# Substitutions in a minibinder against ZnuA

The target was the high-affinity zinc uptake system protein ZnuA from Enterobacteriaceae.

Target sequence: MPQSRARLDANLKDFEANLATTDKQVANELAPVKGKGYFVFHDAYGYYEKHYGLTPLGHFTVNPEIQPGAQRLHQIRTQLVEQKATCVFAEPQFRPAVVESVARGTTVRMGTLDPLGTNIQLSKESYPAFLTQLATQYASCPERR

Starting minibinder sequence: SNSSLIELLLIEILVAVKVLLYAPGSKKIKEHIAEMIELNSGISKEEFLKEVEEAKEKKLSEEEIEERFKKILESQ

Computed backbone of the complex, before any changes:
């Protein structure tokens, strides 16, 4: 069906254009976050961070199935203080108690990153929404009063 | 432009793979993510999930996973 190919090509061009627009908007929203000190819960965001010029100070775990022990949590707390972190990010899929306990007694604020975007409805808009949601989540913690 | 699209698609794919490798997966969460990847990238759900399982089984590095998905996207 000749019209099917033309429609597929138009849909891809529209998706690409929407994604390019979203990419610029996300980069703009993340500009104030660049250079701010933060920790993430697990090391899942590297590609996103590299693309937008964000550099975390560290992470709680590489494998969230392995709970950090007390010695590891103490090391993280020491790093938060020594490196003057402003934020730590929990994830909605895991209980925040570990992140809260490390941040307690410091000036570090707690935010949330959703690496799965499970609240985002499935559509052609899901990926632009995912990129945007992460940007808003990254920006919300350092920008708090 | 085409390289920019592939790079943006890789961002979602690689975040999803890293999370799915380690998250205790509900089957529904895996299906949801795979469907979103298919809608956005054209990689079939079956191929995406197969690659995730191979990455876990073979303990592929982040760079190896990236290269595999980049080749899949470029072959479309």
């Amino acid at each position: 069906m000749p019209q099917s190919r033309a429609r597929l090509d138009a849909n891809l061009k529209d998706f690409e254009a929407n994604l390019a627009t979203t990419d610029k908007q996300v980069a703009n929203e993340l500009a104030p976050v660049k250079g701010k000190g933060y920790f993430v819960f697990h090391d899942a965001y590297g590609y996103y961070e590299k693309h937008y010029g964000l550099t975390p100070l560290g992470h709680f775990t590489v494998n969230p199935e392995i709970q950090p022990g007390a010695q590891r949590l103490h090391q993280i707390r020491t790093q938060l203080v020594e490196q003057k972190a402003t934020c730590v990010f929990a994830e909605p899929q895991f209980r925040p108690a570990v992140v809260e306990s490390v941040a307690r007694g410091t000036t570090v604020r707690m935010g949330t990153l959703d690496p799965l975007g499970t609240n985002i409805q499935l559509s052609k808009e899901s990926y632009p929404a995912f990129l945007t949601q992460l940007a808003t989540q990254y920006a919300s913690c350092p920008e708090r009063r | 432009s085409n390289s920019s699209l592939i790079e943006l698609l890789l961002i979602e794919i690689l975040v999803a793979v890293k999370v799915l490798l380690y998250a205790p997966g509900s089957k529904k969460i895996k299906e949801h993510i795979a469907e979103m990847i298919e809608l956005n990238s054209g990689i079939s759900k079956e191929e995406f999930l197969k690659e995730v399982e191979e990455a876990k089984e073979k303990k592929l590095s982040e760079e190896e996973i990236e290269e595999r998905f980049k080749k899949i996207l470029e072959s479309q």

All structures and binding outcomes described here were predicted by computation, and none was measured.

## Helix 1 and the flanking loops

Trial 1 introduced Val15→Ile and Gly25→Tyr into the starting binder, and predicted affinity rose sharply. On helix 1, Val15 had touched target Pro115 and Phe130; the longer isoleucine kept both and also reached Tyr45 and Tyr48. In the following loop, Gly25 had made no steady contact, whereas tyrosine lay against target Gln93, Phe94 and Leu116. Both substitutions plausibly buried more nonpolar surface, although this trial could not separate them. The variant became the working design.

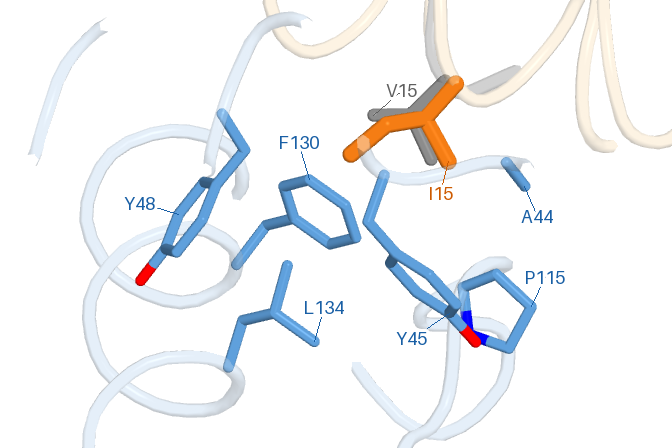
Binder Val15→Ile, with the old side chain in gray, the new one in orange, and target residues including Tyr45, Tyr48, Pro115 and Phe130 in blue. The close-ups each come from a single predicted structure, whose polar contacts are dashed; the discussion ignores those that don't recur across predictions.

Trial 2 compared Leu14→Gln plus Tyr22→Lys with the working design, and the computed outcome was strongly negative for binding. Gln14 stayed against target Tyr47 and added a hydrogen bond to it, while binder Leu10 lost contact with that residue. Tyr22 had rested on target Val62 and Asn63, but lysine only grazed that loop. Losing the aromatic packing may have outweighed the new bond. Neither substitution was kept.

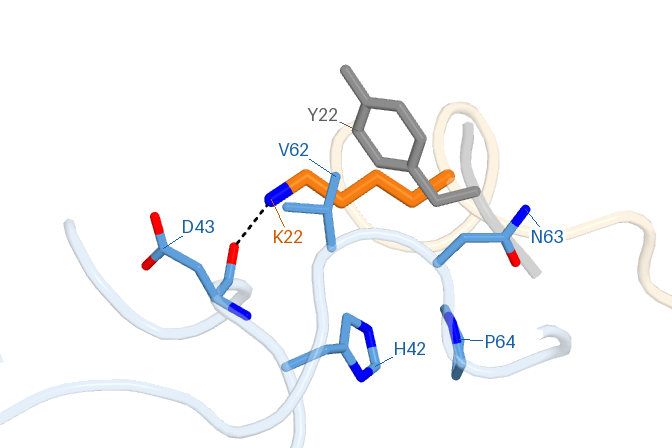
Binder Tyr22→Lys with target Asp43, Val62, Asn63 and Pro64.

With Ser1→Arg in trial 3, the binder was predicted to grip the target about as well as before. Neither residue made a lasting target contact from the N-terminus, which probably explained the indifference to added charge. Ser1 stayed.

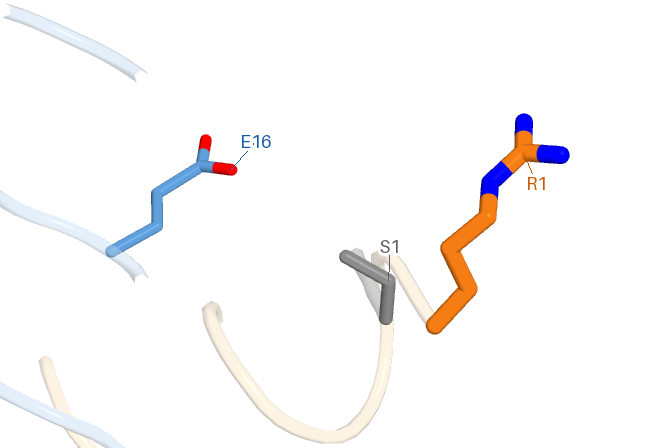
Binder Ser1→Arg with target Glu16.

In trial 4, Tyr25→Gly destabilized the modelled complex. The binder loop gave up its contacts with target Gln93, Phe94 and Leu116, and glycine merely brushed Glu65. This reversal isolated a contribution from Tyr25, which was retained. The loss was smaller than the gain in trial 1, suggesting that Ile15 had helped too.

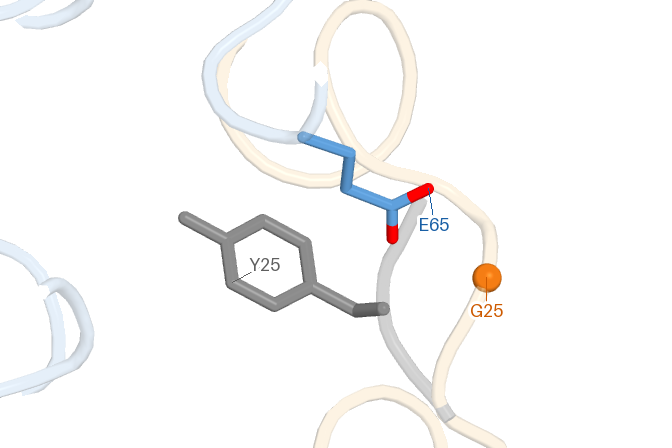
Binder Tyr25→Gly with target Glu65, the old binder superimposed on the new pose.

## Around target Tyr47, Leu122 and Tyr127

Relative to the working design, Leu14→Lys and Leu39→Trp in trial 5 made the predicted interaction much weaker. Position 14 still met target Tyr47, and position 39, on helix 2, still met Leu122 and Ser123. Binder Asn40 even gained a hydrogen bond to the target Tyr127 backbone. The contacts did not explain the loss, and the pair was dropped.

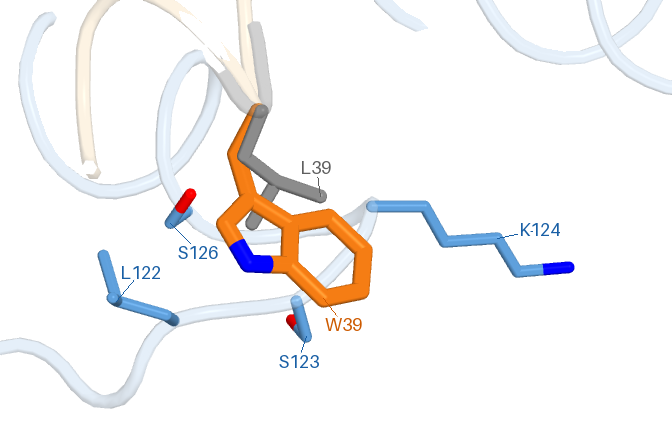
Binder Leu39→Trp with target Leu122, Ser123, Lys124 and Ser126.

When introduced in trial 6, Asn40→Arg impaired predicted binding. The asparagine on helix 2 had leaned on target Tyr127; arginine touched Ser126 as well. A long, charged side chain may have suited this site less than a compact, neutral amide, despite its wider reach. Asn40 was kept.

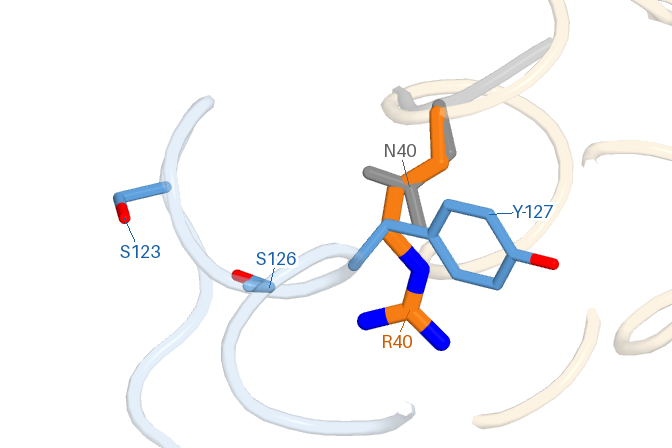
Binder Asn40→Arg with target Ser123, Ser126 and Tyr127.

Trial 7 combined Glu7→Leu and Glu66→Arg, and predicted affinity went down. On helix 1, Glu7 had touched target Tyr47 and hydrogen-bonded to His51, whereas leucine found no steady partner. On helix 4, position 66 remained against target Tyr47. Binder Lys18 gained a salt bridge to target Asp43. The lost Glu7 contacts offered a plausible explanation, but the charge reversal at 66 could also have mattered. Both glutamates stayed.

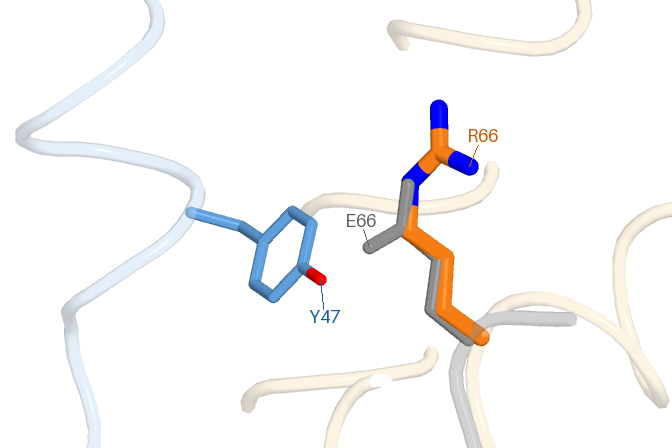
Binder Glu66→Arg with target Tyr47.

## The surface around target Phe130 and Phe15

Trial 8 set Ile15→Asn with Ile33→Trp against the working design, and the computed effect on binding was strongly negative. Asn15 still touched target Tyr45 and hydrogen-bonded to the Tyr47 backbone, but lost isoleucine's contacts with Tyr48, Pro115 and Phe130. On helix 2, Trp33 kept target Leu116 and added Phe130. Placing a polar amide in a hydrophobic patch was a likely cost, though the bulky tryptophan may have contributed. The variant was set aside.

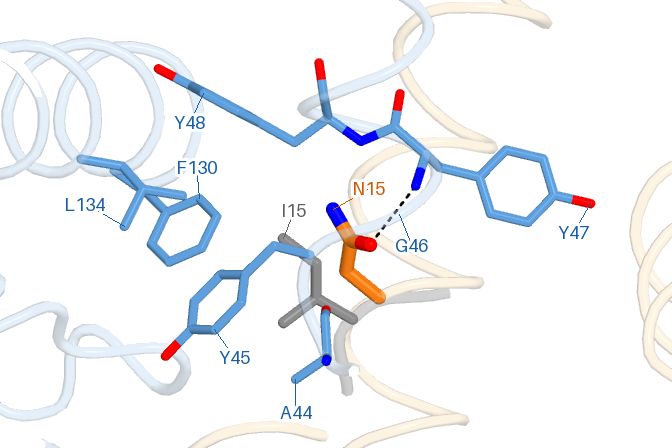
Binder Ile15→Asn with target Tyr45, Tyr47, Tyr48 and Phe130.

With Glu12→Leu and Leu14→Met in trial 9, the binder was expected to hold the target better. Both helix 1 positions kept their target partners: Tyr127 and Phe130 for residue 12, and Tyr47 for residue 14. Binder His32 and Asn40 gained hydrogen bonds to the backbones of target Gly117 and Ser123, respectively. Asn40 also reached target Phe15, while binder Leu10 left target Tyr47. Leucine probably suited the aromatic neighbours better than glutamate, whose charge is costly to shield from water. Both substitutions entered the working design.

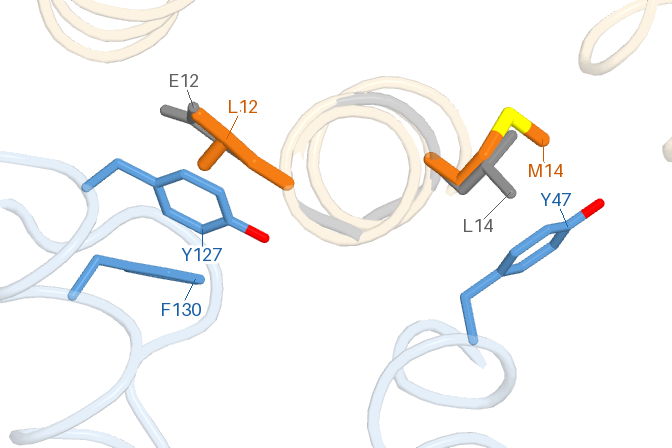
Binder Glu12→Leu and Leu14→Met with target Tyr47, Tyr127 and Phe130.

In trial 10, His32→Trp left the stability of the modelled complex essentially unchanged. From helix 2, both rings touched target Thr118 and Leu122. Tryptophan replaced the hydrogen bond to the target Gly117 backbone with simple packing, and binder Asn40 lost target Phe15. The gains and losses may have cancelled. His32 remained.

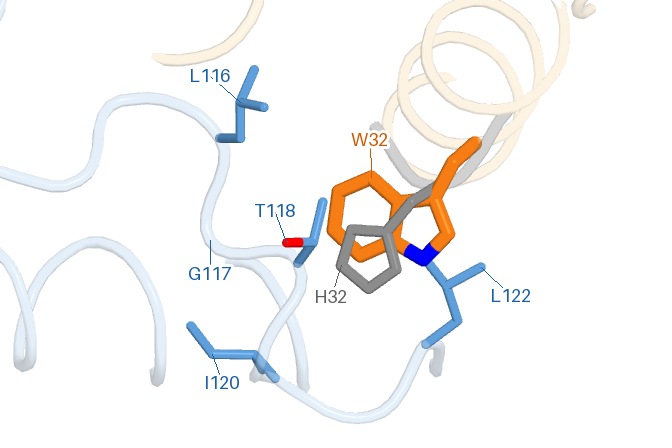
Binder His32→Trp with target Gly117, Thr118 and Leu122.

Relative to the working design, Leu5→Phe and Met14→Phe in trial 11 made the predicted interaction neither stronger nor weaker. Near the start of helix 1, Phe5 kept target Phe15 and Glu16 and added Leu19. Phe14 sat against target Tyr47 as methionine had, while binder Glu62 lost its contact there. The larger rings appeared to be tolerated without net benefit and were not carried forward.

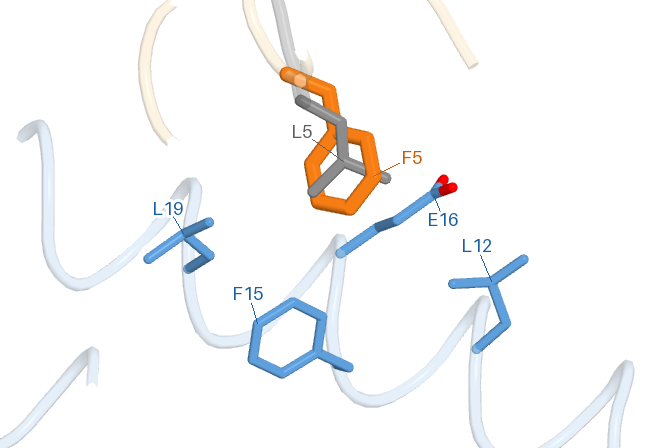
Binder Leu5→Phe with target Leu12, Phe15, Glu16 and Leu19.

Introduced alone in trial 12, Leu12→Glu impaired computed binding. Glutamate preserved the contacts with target Tyr127 and Phe130, including the backbone hydrogen bond to Tyr127. However, binder Asn40 lost its bond to target Ser123 and its contacts with target Phe15 and Lys124. Because Met14 was unchanged, this reversal supported a benefit from leucine itself, probably through nonpolar burial. Leu12 was retained.

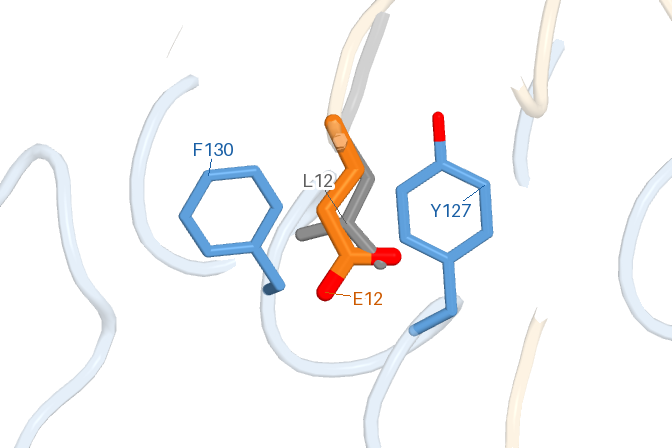
Binder Leu12→Glu with target Tyr127 and Phe130.

Trial 13 paired Ile15→Phe with Asn40→Trp, and predicted affinity fell sharply. The new phenylalanine reached beyond target Pro115 and Phe130 to Ala44, Tyr45, Tyr48 and Leu134. Trp40 gained target Leu122, Phe130 and a hydrogen bond to Ser126, but gave up target Phe15, Lys124 and the bond to the Tyr127 backbone. Binder Leu12, Tyr25 and His32 also lost interactions with target Phe130, Leu116 and Gly117, respectively. The bulky pair may have disturbed the fit of its neighbours, and it was not kept.

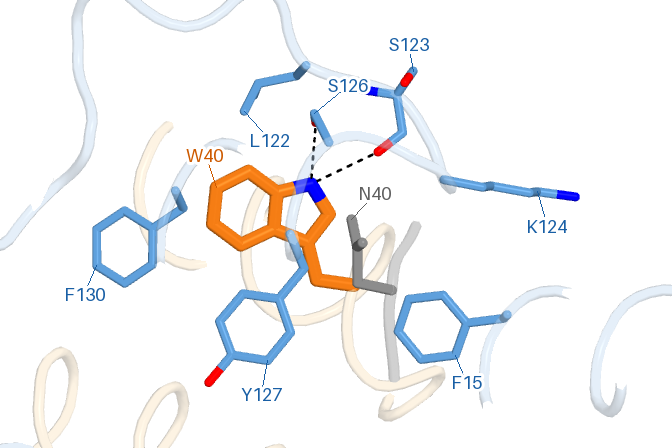
Binder Asn40→Trp with target Leu122, Ser123, Ser126, Tyr127 and Phe130.

## The target's Leu116 loop and Tyr48 helix

In trial 14, Ala16→Phe stabilized the predicted complex. Alanine on helix 1 had made no steady target contact, whereas phenylalanine reached Leu116 and Phe130, probably filling unused space beside these hydrophobic side chains. Binder Tyr22 gained a backbone hydrogen bond with target Asn63, and binder Ala23 met target Pro64, although Tyr25 lost target Gln93. Phe16 joined the working design.

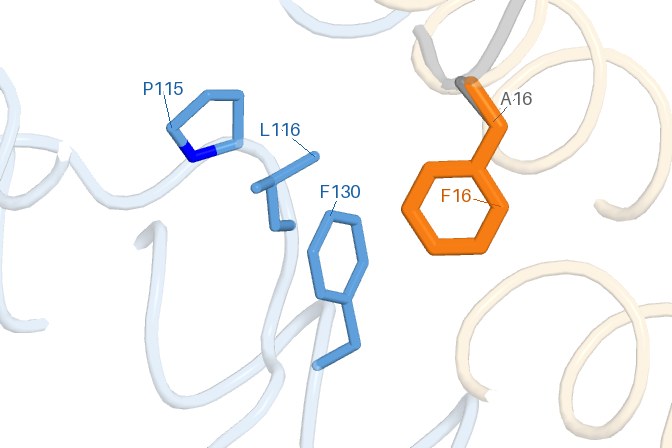
Binder Ala16→Phe with target Pro115, Leu116 and Phe130.

Trial 15 compared Ile15→Ser plus Met36→Trp with the working design, and the computed result was strongly unfavorable for binding. Serine lost target Pro115 and Phe130 and only skimmed Ala44, Tyr47 and Tyr48. On helix 2, Trp36 kept target Leu122 and Ser126 and added Gly117, Ile120 and Phe130. Binder Leu5 and Tyr22 lost target Phe15 and Val62, respectively. A gap at 15, crowding at 36, or both could have been responsible. Neither substitution was retained.

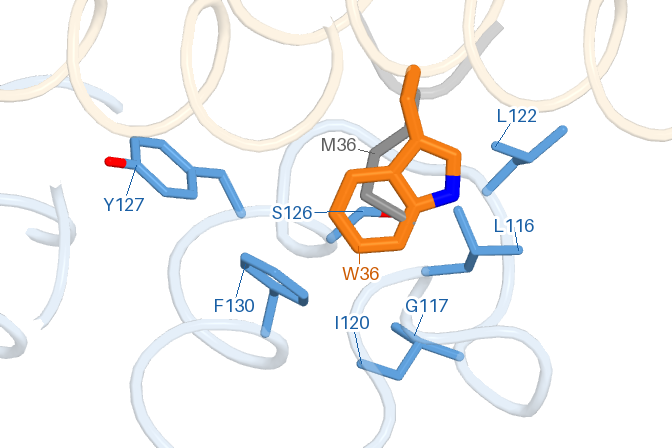
Binder Met36→Trp with target Gly117, Ile120, Leu122, Ser126 and Phe130.

With Ile11→His and Ile33→Arg in trial 16, the binder was predicted to grip the target far less well. On helix 1, His11 kept target Tyr47 and His51 but lost Tyr48. Arg33 stayed against target Leu116 and hydrogen-bonded to the Leu116 and Gly117 backbones, while binder Glu7 and Tyr22 lost their bonds to target His51 and Asn63. The new bonds apparently did not repay the cost of placing polar groups at hydrophobic positions. Both isoleucines stayed.

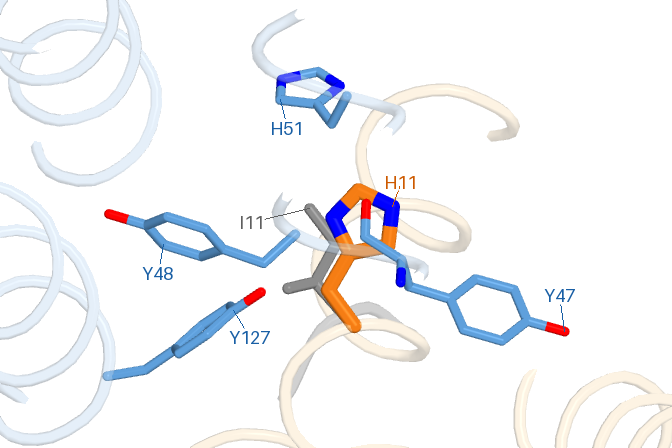
Binder Ile11→His with target Tyr47, Tyr48, His51 and Tyr127.

## The whole interface

The best design came from trial 14 and carried Glu12→Leu, Leu14→Met, Val15→Ile, Ala16→Phe and Gly25→Tyr. Its predicted binding was far better than that of the start, and its interface was modelled with confidence.

Final sequence: SNSSLIELLLILIMIFVKVLLYAPYSKKIKEHIAEMIELNSGISKEEFLKEVEEAKEKKLSEEEIEERFKKILESQ

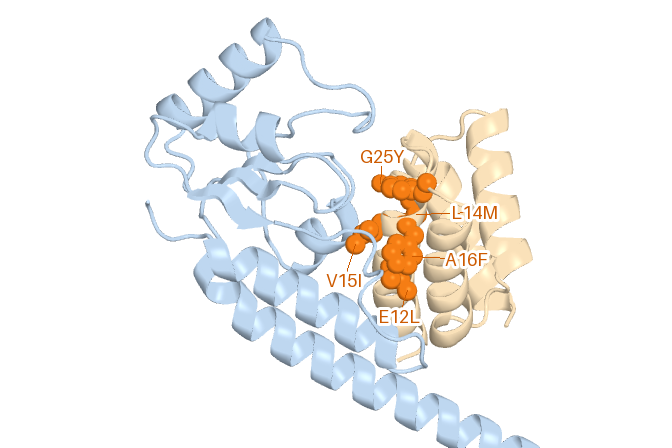
The final complex, with the target in pale blue, the binder in pale orange, and side chains that differ from the start as orange spheres.

The predictions favored a continuous hydrophobic face on binder helix 1: Ile11 against target Tyr47, Tyr48 and His51; Leu12 against target Tyr127 and Phe130; Ile15 against target Pro115 and Phe130; and Phe16 against target Leu116 and Phe130. Binder Tyr25 and Ile33 extended the cover over target Leu116. Single substitutions directly supported leucine at binder position 12, aromatic rings at 16 and 25, and asparagine over arginine at 40. Paired substitutions suggested, less firmly, keeping a medium-sized aliphatic residue at 15, a nonpolar residue at 14, tyrosine at 22 and a hydrogen-bonding glutamate at 7.

The predictions disfavored variants that put polar or charged groups on the hydrophobic face, even when these made new hydrogen bonds. They also disfavored variants with tryptophan at binder position 33, 36, 39 or 40, although each carried another substitution. Added bulk was most clearly favored where a small residue had left nearby hydrophobic target surface within reach.